# Tuning a minibinder against a DUF2750 protein

The target is a bacterial protein containing a DUF2750 domain.

Target sequence: MLTLTRIQIEKLTKAEGRRRYEYSVKKIVDWEVAWGLYDDGWIMGADDNENPIFPLWPARQLAELCAIGDWKNCLTKEIDLDYLMDDLLPNLIDDEINLGIFGVLDRTDTPVVKPADFLRDLTAECDRY

Starting binder, 63 residues: MIIPIRAIKNSPRGFLINISYLAYELEKKIDSGDDDDLEEIEEMAEELLEEIEEFLEFIKEKR

In silico complex, binder last:
Amino acid sequence: MLTLTRIQIEKLTKAEGRRRYEYSVKKIVDWEVAWGLYDDGWIMGADDNENPIFPLWPARQLAELCAIGDWKNCLTKEIDLDYLMDDLLPNLIDDEINLGIFGVLDRTDTPVVKPADFLRDLTAECDRY
Amino acid sequence: MIIPIRAIKNSPRGFLINISYLAYELEKKIDSGDDDDLEEIEEMAEELLEEIEEFLEFIKEKR
């Protein structure tokens, strides 16, 4: 799995949302795994309009930074790339649930993407291999 | 800002997503082919059963 140094974490969490998104697509495909928060089921966020958002991270350490407050007892769970692309994203497409990619506490620029757009970007990255 | 909330388990699709993931993880454990894993397989199957039971309770409350 992807393992980050403290300095890498600082640089990434200070990067703008678009850069965090591009980094995430690359690393999720490269390592063939993404990470979610789980406590007796997948943990969701919501946008300002109360629309549900599925949060996803490229590394366990980054997801762990968000496991505080109401989420402090959450586990981080891996989501294999095959499952993400073949099962999870199609289900999110059907319910029109967007993803929040590489959220960072106290930042307002979390990338929120439609699952069909995310699936397209992952597919394009996979085609480079 | 995306505000944390808890529950994908607020719709039939949300429960299905949880059930699907648990079933996929169980399949991977079985496909690993190590019979030493039977205790873990049982634990994973019990978690899946609990989720299905919770789903049924959710459906009954909505009827």
């Amino acid at each position: 799995m992807l393992t980050l140094t403290r300095i890498q974490i600082e640089k990434l969490t200070k990067a703008e949302g678009r850069r965090r998104y591009e980094y995430s697509v690359k690393k999720i495909v490269d390592w063939e795994v993404a990470w979610g928060l789980y406590d007796d089921g997948w943990i969701m966020g919501a946008d300002d309009n109360e629309n549900p958002i599925f949060p996803l991270w490229p590394a366990r350490q980054l997801a762990e930074l968000c496991a505080i407050g109401d989420w402090k007892n959450c586990l981080t769970k891996e989501i294999d790339l095959d499952y993400l692309m073949d099962d999870l994203l199609p289900n999110l497409i059907d319910d029109e649930i967007n993803l929040g990619i590489f959220g960072v506490l106290d930042r307002t620029d979390t990338p929120v993407v439609k699952p069909a757009d995310f699936l397209r970007d992952l597919t394009a990255e996979c085609d480079r291999y | 800002m995306i505000i944390p909330i808890r529950a994908i388990k607020n719709s039939p699709r949300g429960f299905l997503i949880n059930i699907s993931y648990l079933a996929y993880e169980l399949e991977k454990k079985i496909d690993s082919g190590d019979d030493d894993d039977l205790e873990e397989i049982e634990e994973m199957a019990e978690e899946l059963l609990e989720e299905i039971e919770e789903f049924l309770e959710f459906i009954k409350e909505k009827r």

The target's site offers an exposed strand around M44 to A46, a loop carrying D39 to W42, and an acidic helical surface that includes Y83 and N91. The binder meets it mainly with a short strand, a loop and its first helix. All structures and binding effects described here come from computer prediction, not experiment. Each design is made from, and compared with, the best one so far, called the current lead.

## Design 1: Y24Q

Q: Y24, in the binder's first helix, hydrogen-bonds to target D80 and rests against D80 and Y83. Which is predicted to bind more strongly, Y24Q or the current lead?

A: The current lead, by far. The variant cannot be placed reliably on the target. Glutamine can hydrogen-bond, but probably cannot replace the ring's broad contact.

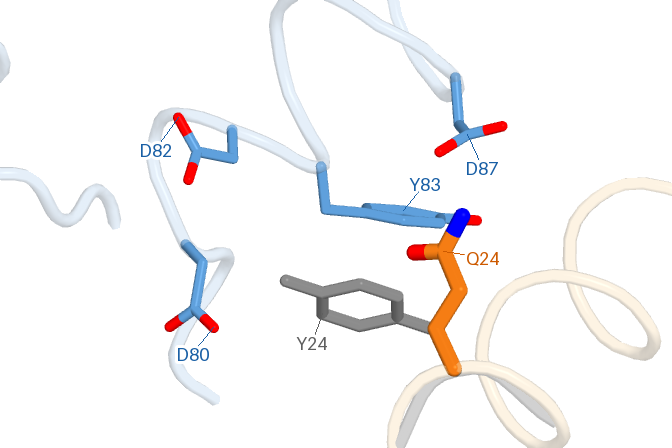
Y24Q laid onto the earlier design's pose near D80 and Y83, with the old side chain gray, the new one orange and target residues blue. In every panel, a dashed line is a polar contact in that particular model; the description keeps to bonds found in a majority of the models.

## Design 2: R6I+Y21I

Q: Strand residue R6 grazes target W42, I43 and M44. Helix residue Y21 nestles against target Y38, W42, K77 and Y83, hydrogen-bonding to the E78 backbone and Y83. Would R6I+Y21I improve predicted binding?

A: No, it is a large setback, with no dependable binding arrangement. Losing the well-connected tyrosine is a plausible cause, but neither replacement is tested alone.

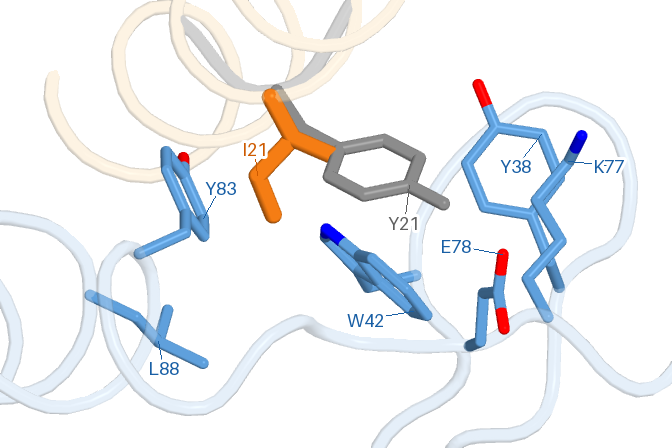
Y21I laid onto the earlier design's pose, among target Y38, W42, K77, E78 and Y83.

## Design 3: A7N

Q: A7, in the binder's loop, only brushes target M44. Is A7N tolerated without loss of predicted affinity?

A: Yes, and predicted affinity even improves, making this the current lead. N7 hydrogen-bonds to the backbones of target D39 and D40 and touches G41 and I43. Its amide likely secures the target loop in a way that alanine's methyl group cannot.

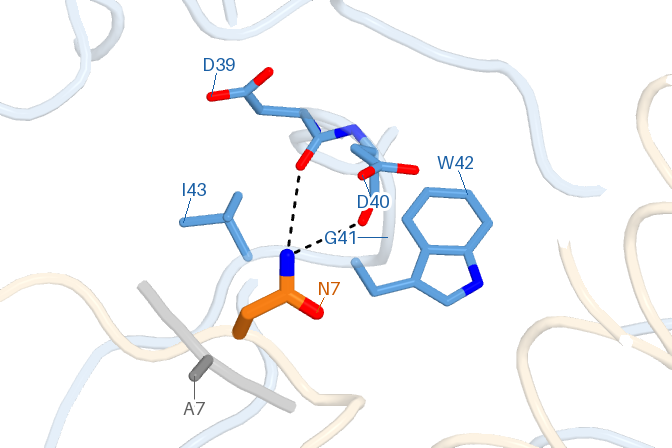
A7N beside target residues D39 to I43.

## Design 4: K28L

Q: K28, in the first helix, forms salt bridges with target E78 and D80. Does K28L weaken the modelled interaction?

A: Yes, it weakens it. L28 scarcely reaches D80. Binder E25 gains a salt bridge to target K77, but this apparently cannot make up for losing a positive charge beside two acids.

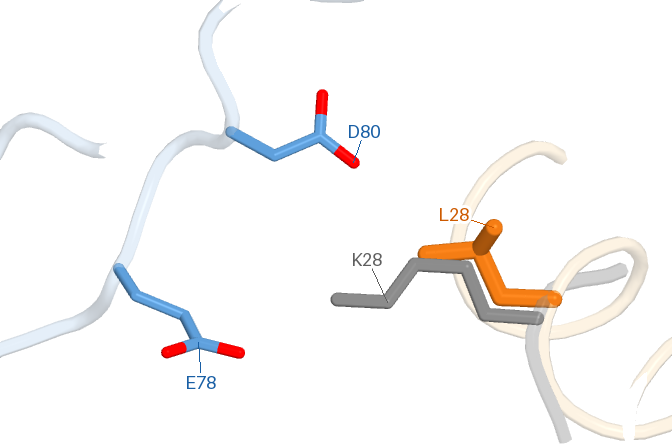
K28L near target E78 and D80.

## Design 5: I8A+I17P

Q: Loop residue I8 lies against target W42, M44 and F54 and shares a backbone hydrogen bond with W42. Helix residue I17 touches target N91, and its backbone bonds to Y83. Which has the stronger predicted binding, I8A+I17P or the current lead?

A: The current lead, by a wide margin; the variant's placement is uncertain. Alanine may leave a hydrophobic gap and proline may distort the helix, but their effects cannot be separated.

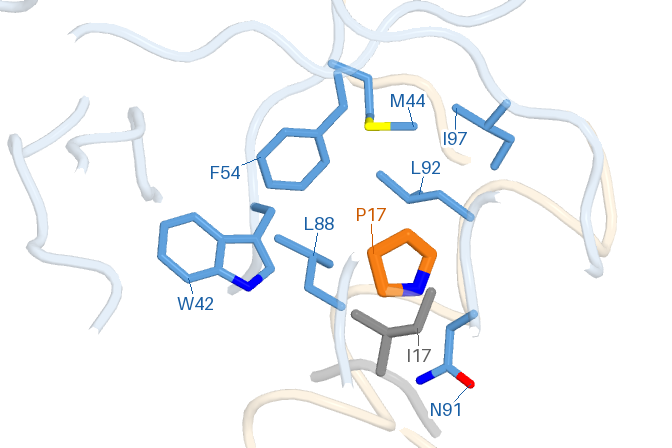
I17P, with target residues including L88, N91 and L92.

## Design 6: E47S

Q: E47, in the binder's second helix, makes only glancing contact with target Y38. Would switching to E47S improve predicted binding?

A: No, it is a setback. S47 has no lasting contact with the target. The contacts explain little here, though serine's lower helix propensity could matter.

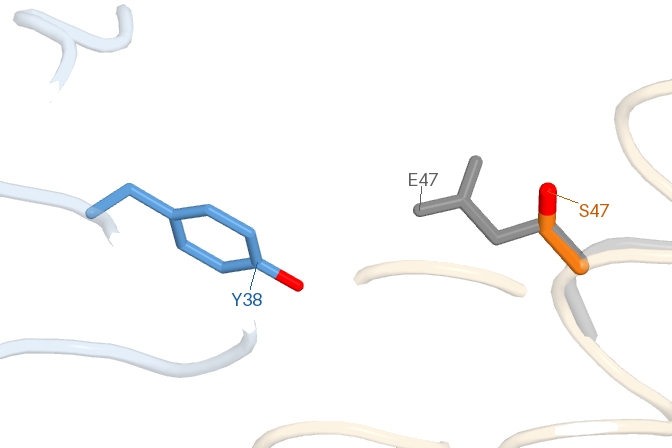
E47S near target Y38.

## Design 7: M1G+I3S

Q: At the binder's N-terminus, M1 skims target A46 and strand residue I3 leans on it. Does M1G+I3S preserve predicted affinity?

A: Yes, predicted affinity even rises, and the pair joins A7N in the current lead. G1 makes no steady contact, and S3 just brushes target D70. These contacts do not explain the gain, and neither replacement can be credited alone.

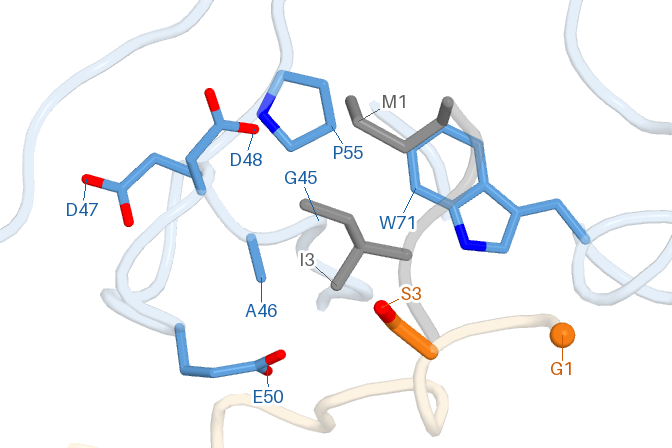
I3S and M1G, with target residues including A46, D47, D48 and W71.

## Design 8: N18Q

Q: N18, in the first helix, touches target Y38 and G41 and hydrogen-bonds to the W42 backbone. Is N18Q expected to weaken the interaction?

A: Yes, it is. Q18 keeps the G41 and W42 contacts and hydrogen-bonds to Y38, but binder K9 stops resting against target D40 and G41, and binder I5 leaves target D70. The longer side chain may disturb a close fit.

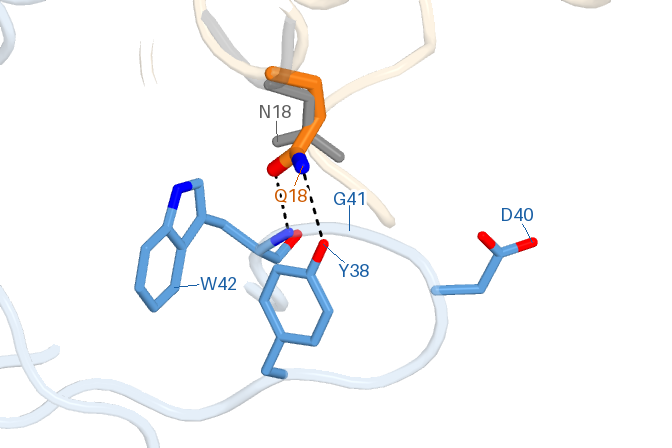
N18Q among target Y38, D40, G41 and W42.

## Design 9: N18F

Q: N18F replaces the same asparagine, with its contacts to target Y38, G41 and W42. Does the variant or the current lead have stronger predicted binding?

A: The current lead, by a long way. F18 presses against target Y38, D40 and G41 but cannot make the W42 hydrogen bond, and binder K9 again loses contacts. The position seems to need a compact polar side chain.

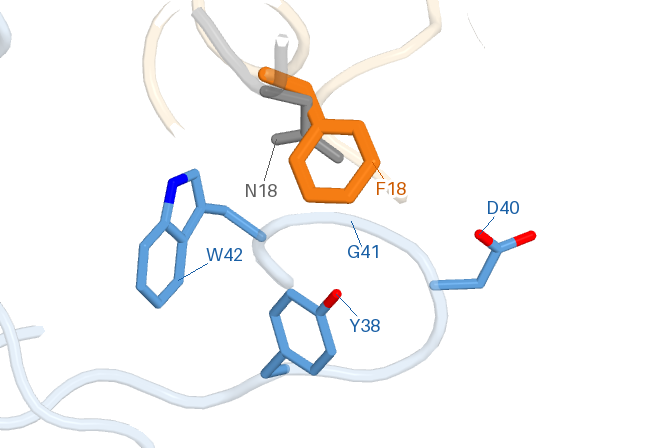
N18F beside target Y38, D40, G41 and W42.

## Design 10: S20Y

Q: S20, in the first helix, hydrogen-bonds to target Y83 and D87. Would adopting S20Y improve the modelled binding?

A: No, it is a step back. Y20 loses both bonds and only grazes target Y83 and N91. Its hydroxyl probably sits too far out to reach serine's partners.

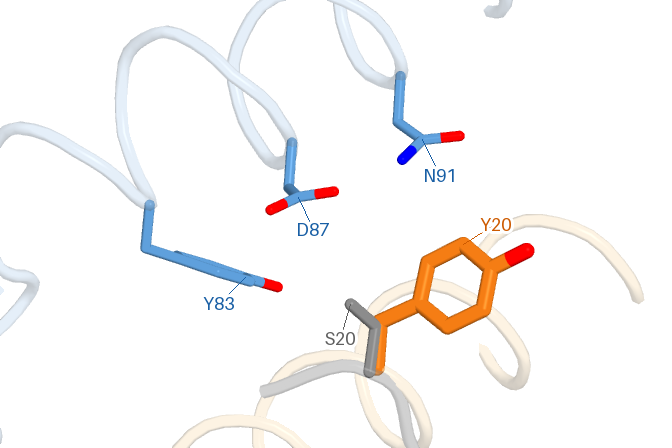
S20Y near target Y83, D87 and N91.

## Design 11: R6G

Q: Strand residue R6 now touches target M44 and E50, with a backbone hydrogen bond to M44 and both a hydrogen bond and a salt bridge to E50. Is R6G tolerated without a predicted loss of affinity?

A: Yes, predicted affinity improves, and R6G enters the current lead. G6 keeps only the M44 backbone bond. Binder S3 gains a backbone bond to target A46, and I2 settles against target G45 and T110, although binder I5 loses some contacts. Removing the side chain may let the strand pair better with the target's.

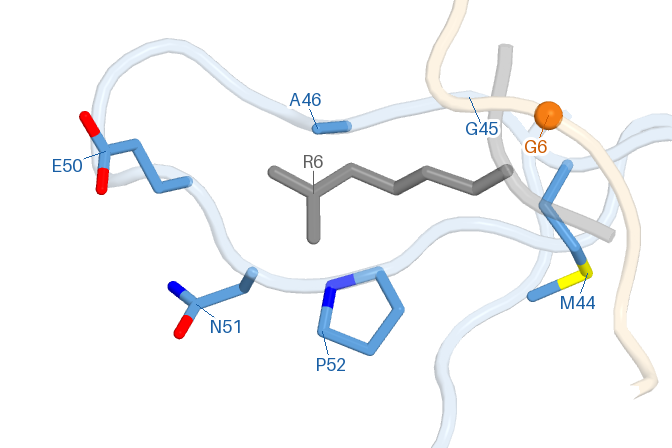
R6G, with target residues including M44, G45, A46 and E50.

## Design 12: I8V

Q: Loop residue I8 sits against target W42, M44 and F54, with a backbone bond to W42. Does I8V weaken the computed interaction?

A: Yes, it does. V8 keeps all the same partners, so the contacts alone give no explanation. With one carbon fewer, valine probably fills this hydrophobic patch less completely.

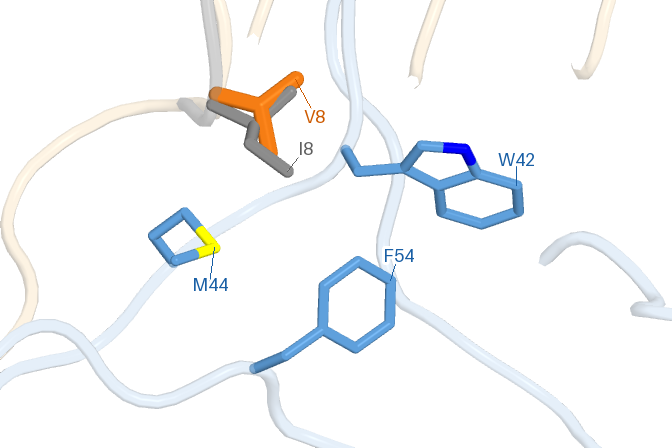
I8V against target W42, M44 and F54.

## Design 13: I2R+Y24D

Q: Near the N-terminus, I2 rests on target G45 and T110. Helix residue Y24 touches target D80 and Y83 and hydrogen-bonds to D80. Which should bind more strongly in the prediction, I2R+Y24D or the current lead?

A: The current lead. R2 finds no steady partner. D24 still touches Y83 but puts a negative charge beside D80, and binder K28 loses its salt bridge to target E78. Either replacement could be responsible.

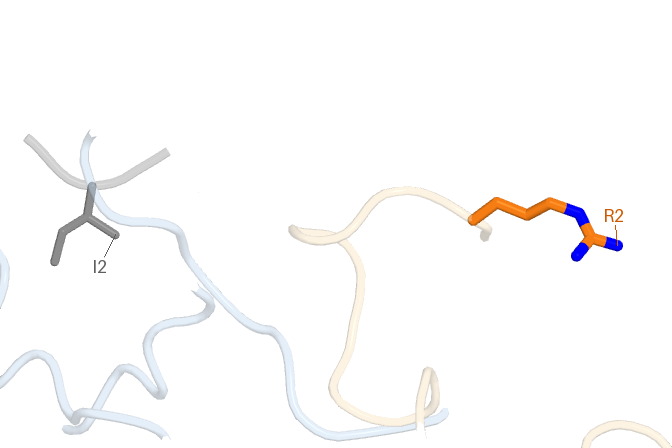
I2R, with the old binder laid onto the new pose and no target residue close enough to draw.

## Design 14: S3D+K9R

Q: Strand residue S3 shares a backbone hydrogen bond with target A46. Loop residue K9 lies against target D40, forming a salt bridge and a hydrogen bond to its backbone. Would S3D+K9R be a predicted improvement?

A: No, it is a large setback. D3 keeps the A46 bond, and R9 keeps the D40 backbone bond but loses the salt bridge. Binder N7, I17 and N18 also lose contacts. This design alone cannot apportion the loss.

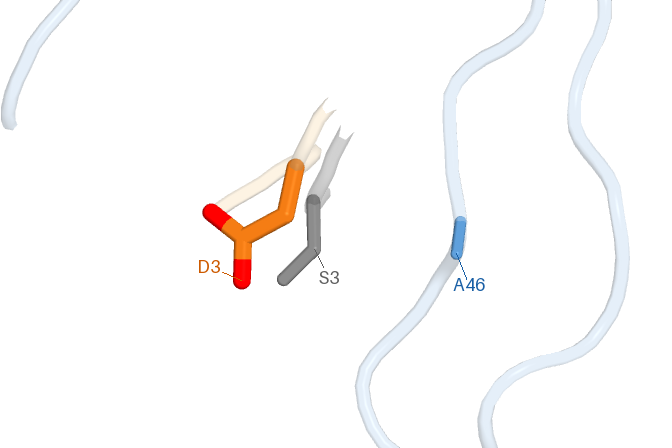
S3D beside target A46.

## Design 15: K9R

Q: K9 grips target D40 through both side chain and backbone. Is K9R alone tolerated without loss of predicted affinity?

A: No, predicted affinity falls. R9 keeps the backbone bond and touches target G41, but the salt bridge disappears, as do binder N18's contacts with target Y38 and G41. Lysine's shape seems to matter along with its charge. The loss is smaller than with S3D+K9R, suggesting that D3 adds a penalty, perhaps from the acids that follow target A46.

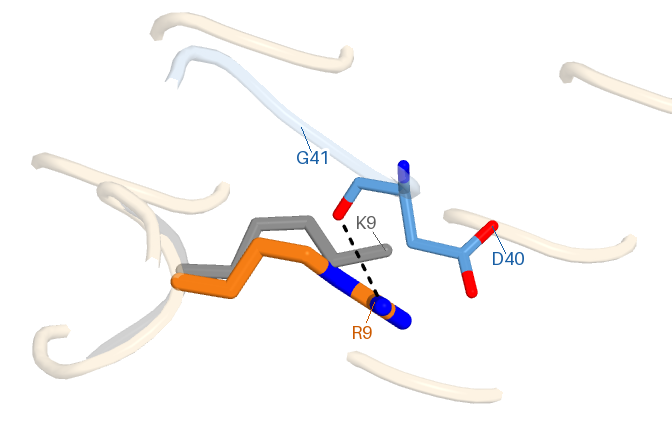
K9R beside target D40 and G41.

## Design 16: I5S

Q: Strand residue I5 shares a backbone hydrogen bond with target M44 and touches M44, G45, A46 and P52. Does I5S weaken the predicted interaction?

A: No, it is essentially unaffected, and the current lead stays. S5 keeps the backbone bond and the G45 and A46 contacts. Backbone pairing apparently matters more here than hydrophobic bulk.

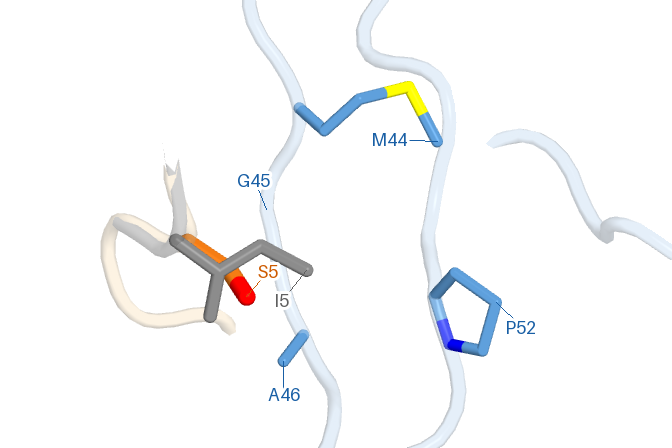
I5S near target M44, G45, A46 and P52.

## Design 17: E54Y

Q: E54, in the second helix, holds a negative charge close to target D40. How does E54Y rank against the current lead in predicted binding?

A: The current lead is predicted to bind more strongly. Y54 removes the like-charge pairing and only brushes D40, while binder K9 gains contact with target G41. These changes do not account for the loss.

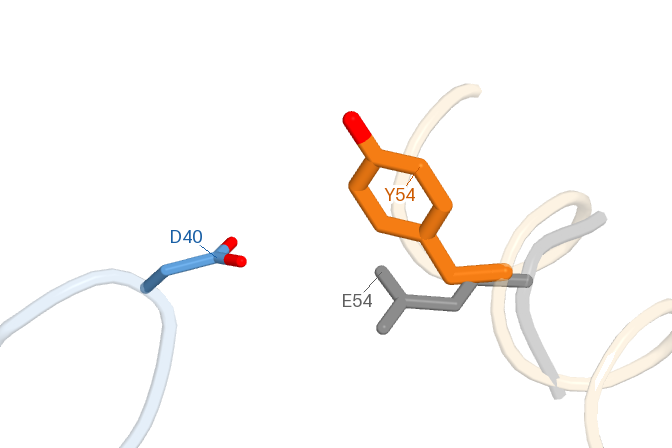
E54Y near target D40.

## The resulting binder

The best design overall is design 11, carrying M1G+I3S+R6G+A7N. Its predicted binding is far better than the starting binder's, and its interface is modelled with confidence.

Final sequence: GISPIGNIKNSPRGFLINISYLAYELEKKIDSGDDDDLEEIEEMAEELLEEIEEFLEFIKEKR

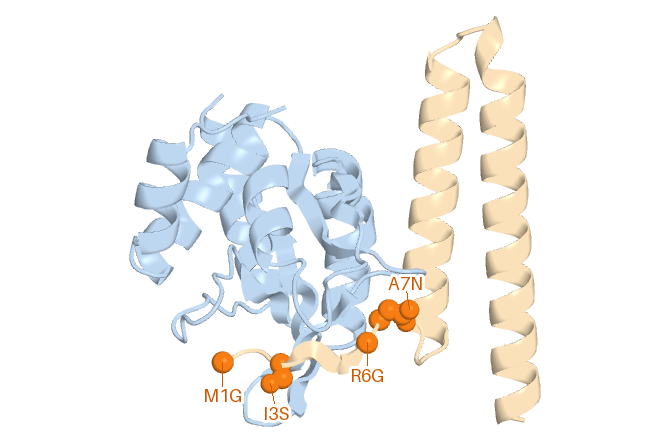
The whole final complex, with the target pale blue, the binder pale orange and side chains that differ from the start as orange spheres.

## What this target wants from a binder

The predictions favor a binder strand whose backbone pairs with target M44 and A46. Glycine beats arginine at binder position 6, position 5 accepts isoleucine or serine, and G1 and S3 help as a pair. The following loop does best with asparagine at 7 for the target's D39 and D40 backbones, isoleucine at 8 for its W42, M44 and F54 patch, and lysine at 9 for D40.

In the first helix, the predictions favor compact polar residues at 18 and 20, tyrosine at 24 against target D80 and Y83, and a positive charge at 28 for E78 and D80. Binder Y21 and R13 also make extensive contacts, R13 with target N91, D94 and D95, though neither is tested alone.

They disfavor larger side chains at 9, 18 and 20, a smaller one at 8, and probably an acid at 3. Proline at 17 and aspartate at 24 are suspect, but appear only in pairs. Even the peripheral glutamates at 47 and 54 fare better than the replacements tried, so a faint contact or a nearby like charge does not guarantee room for improvement.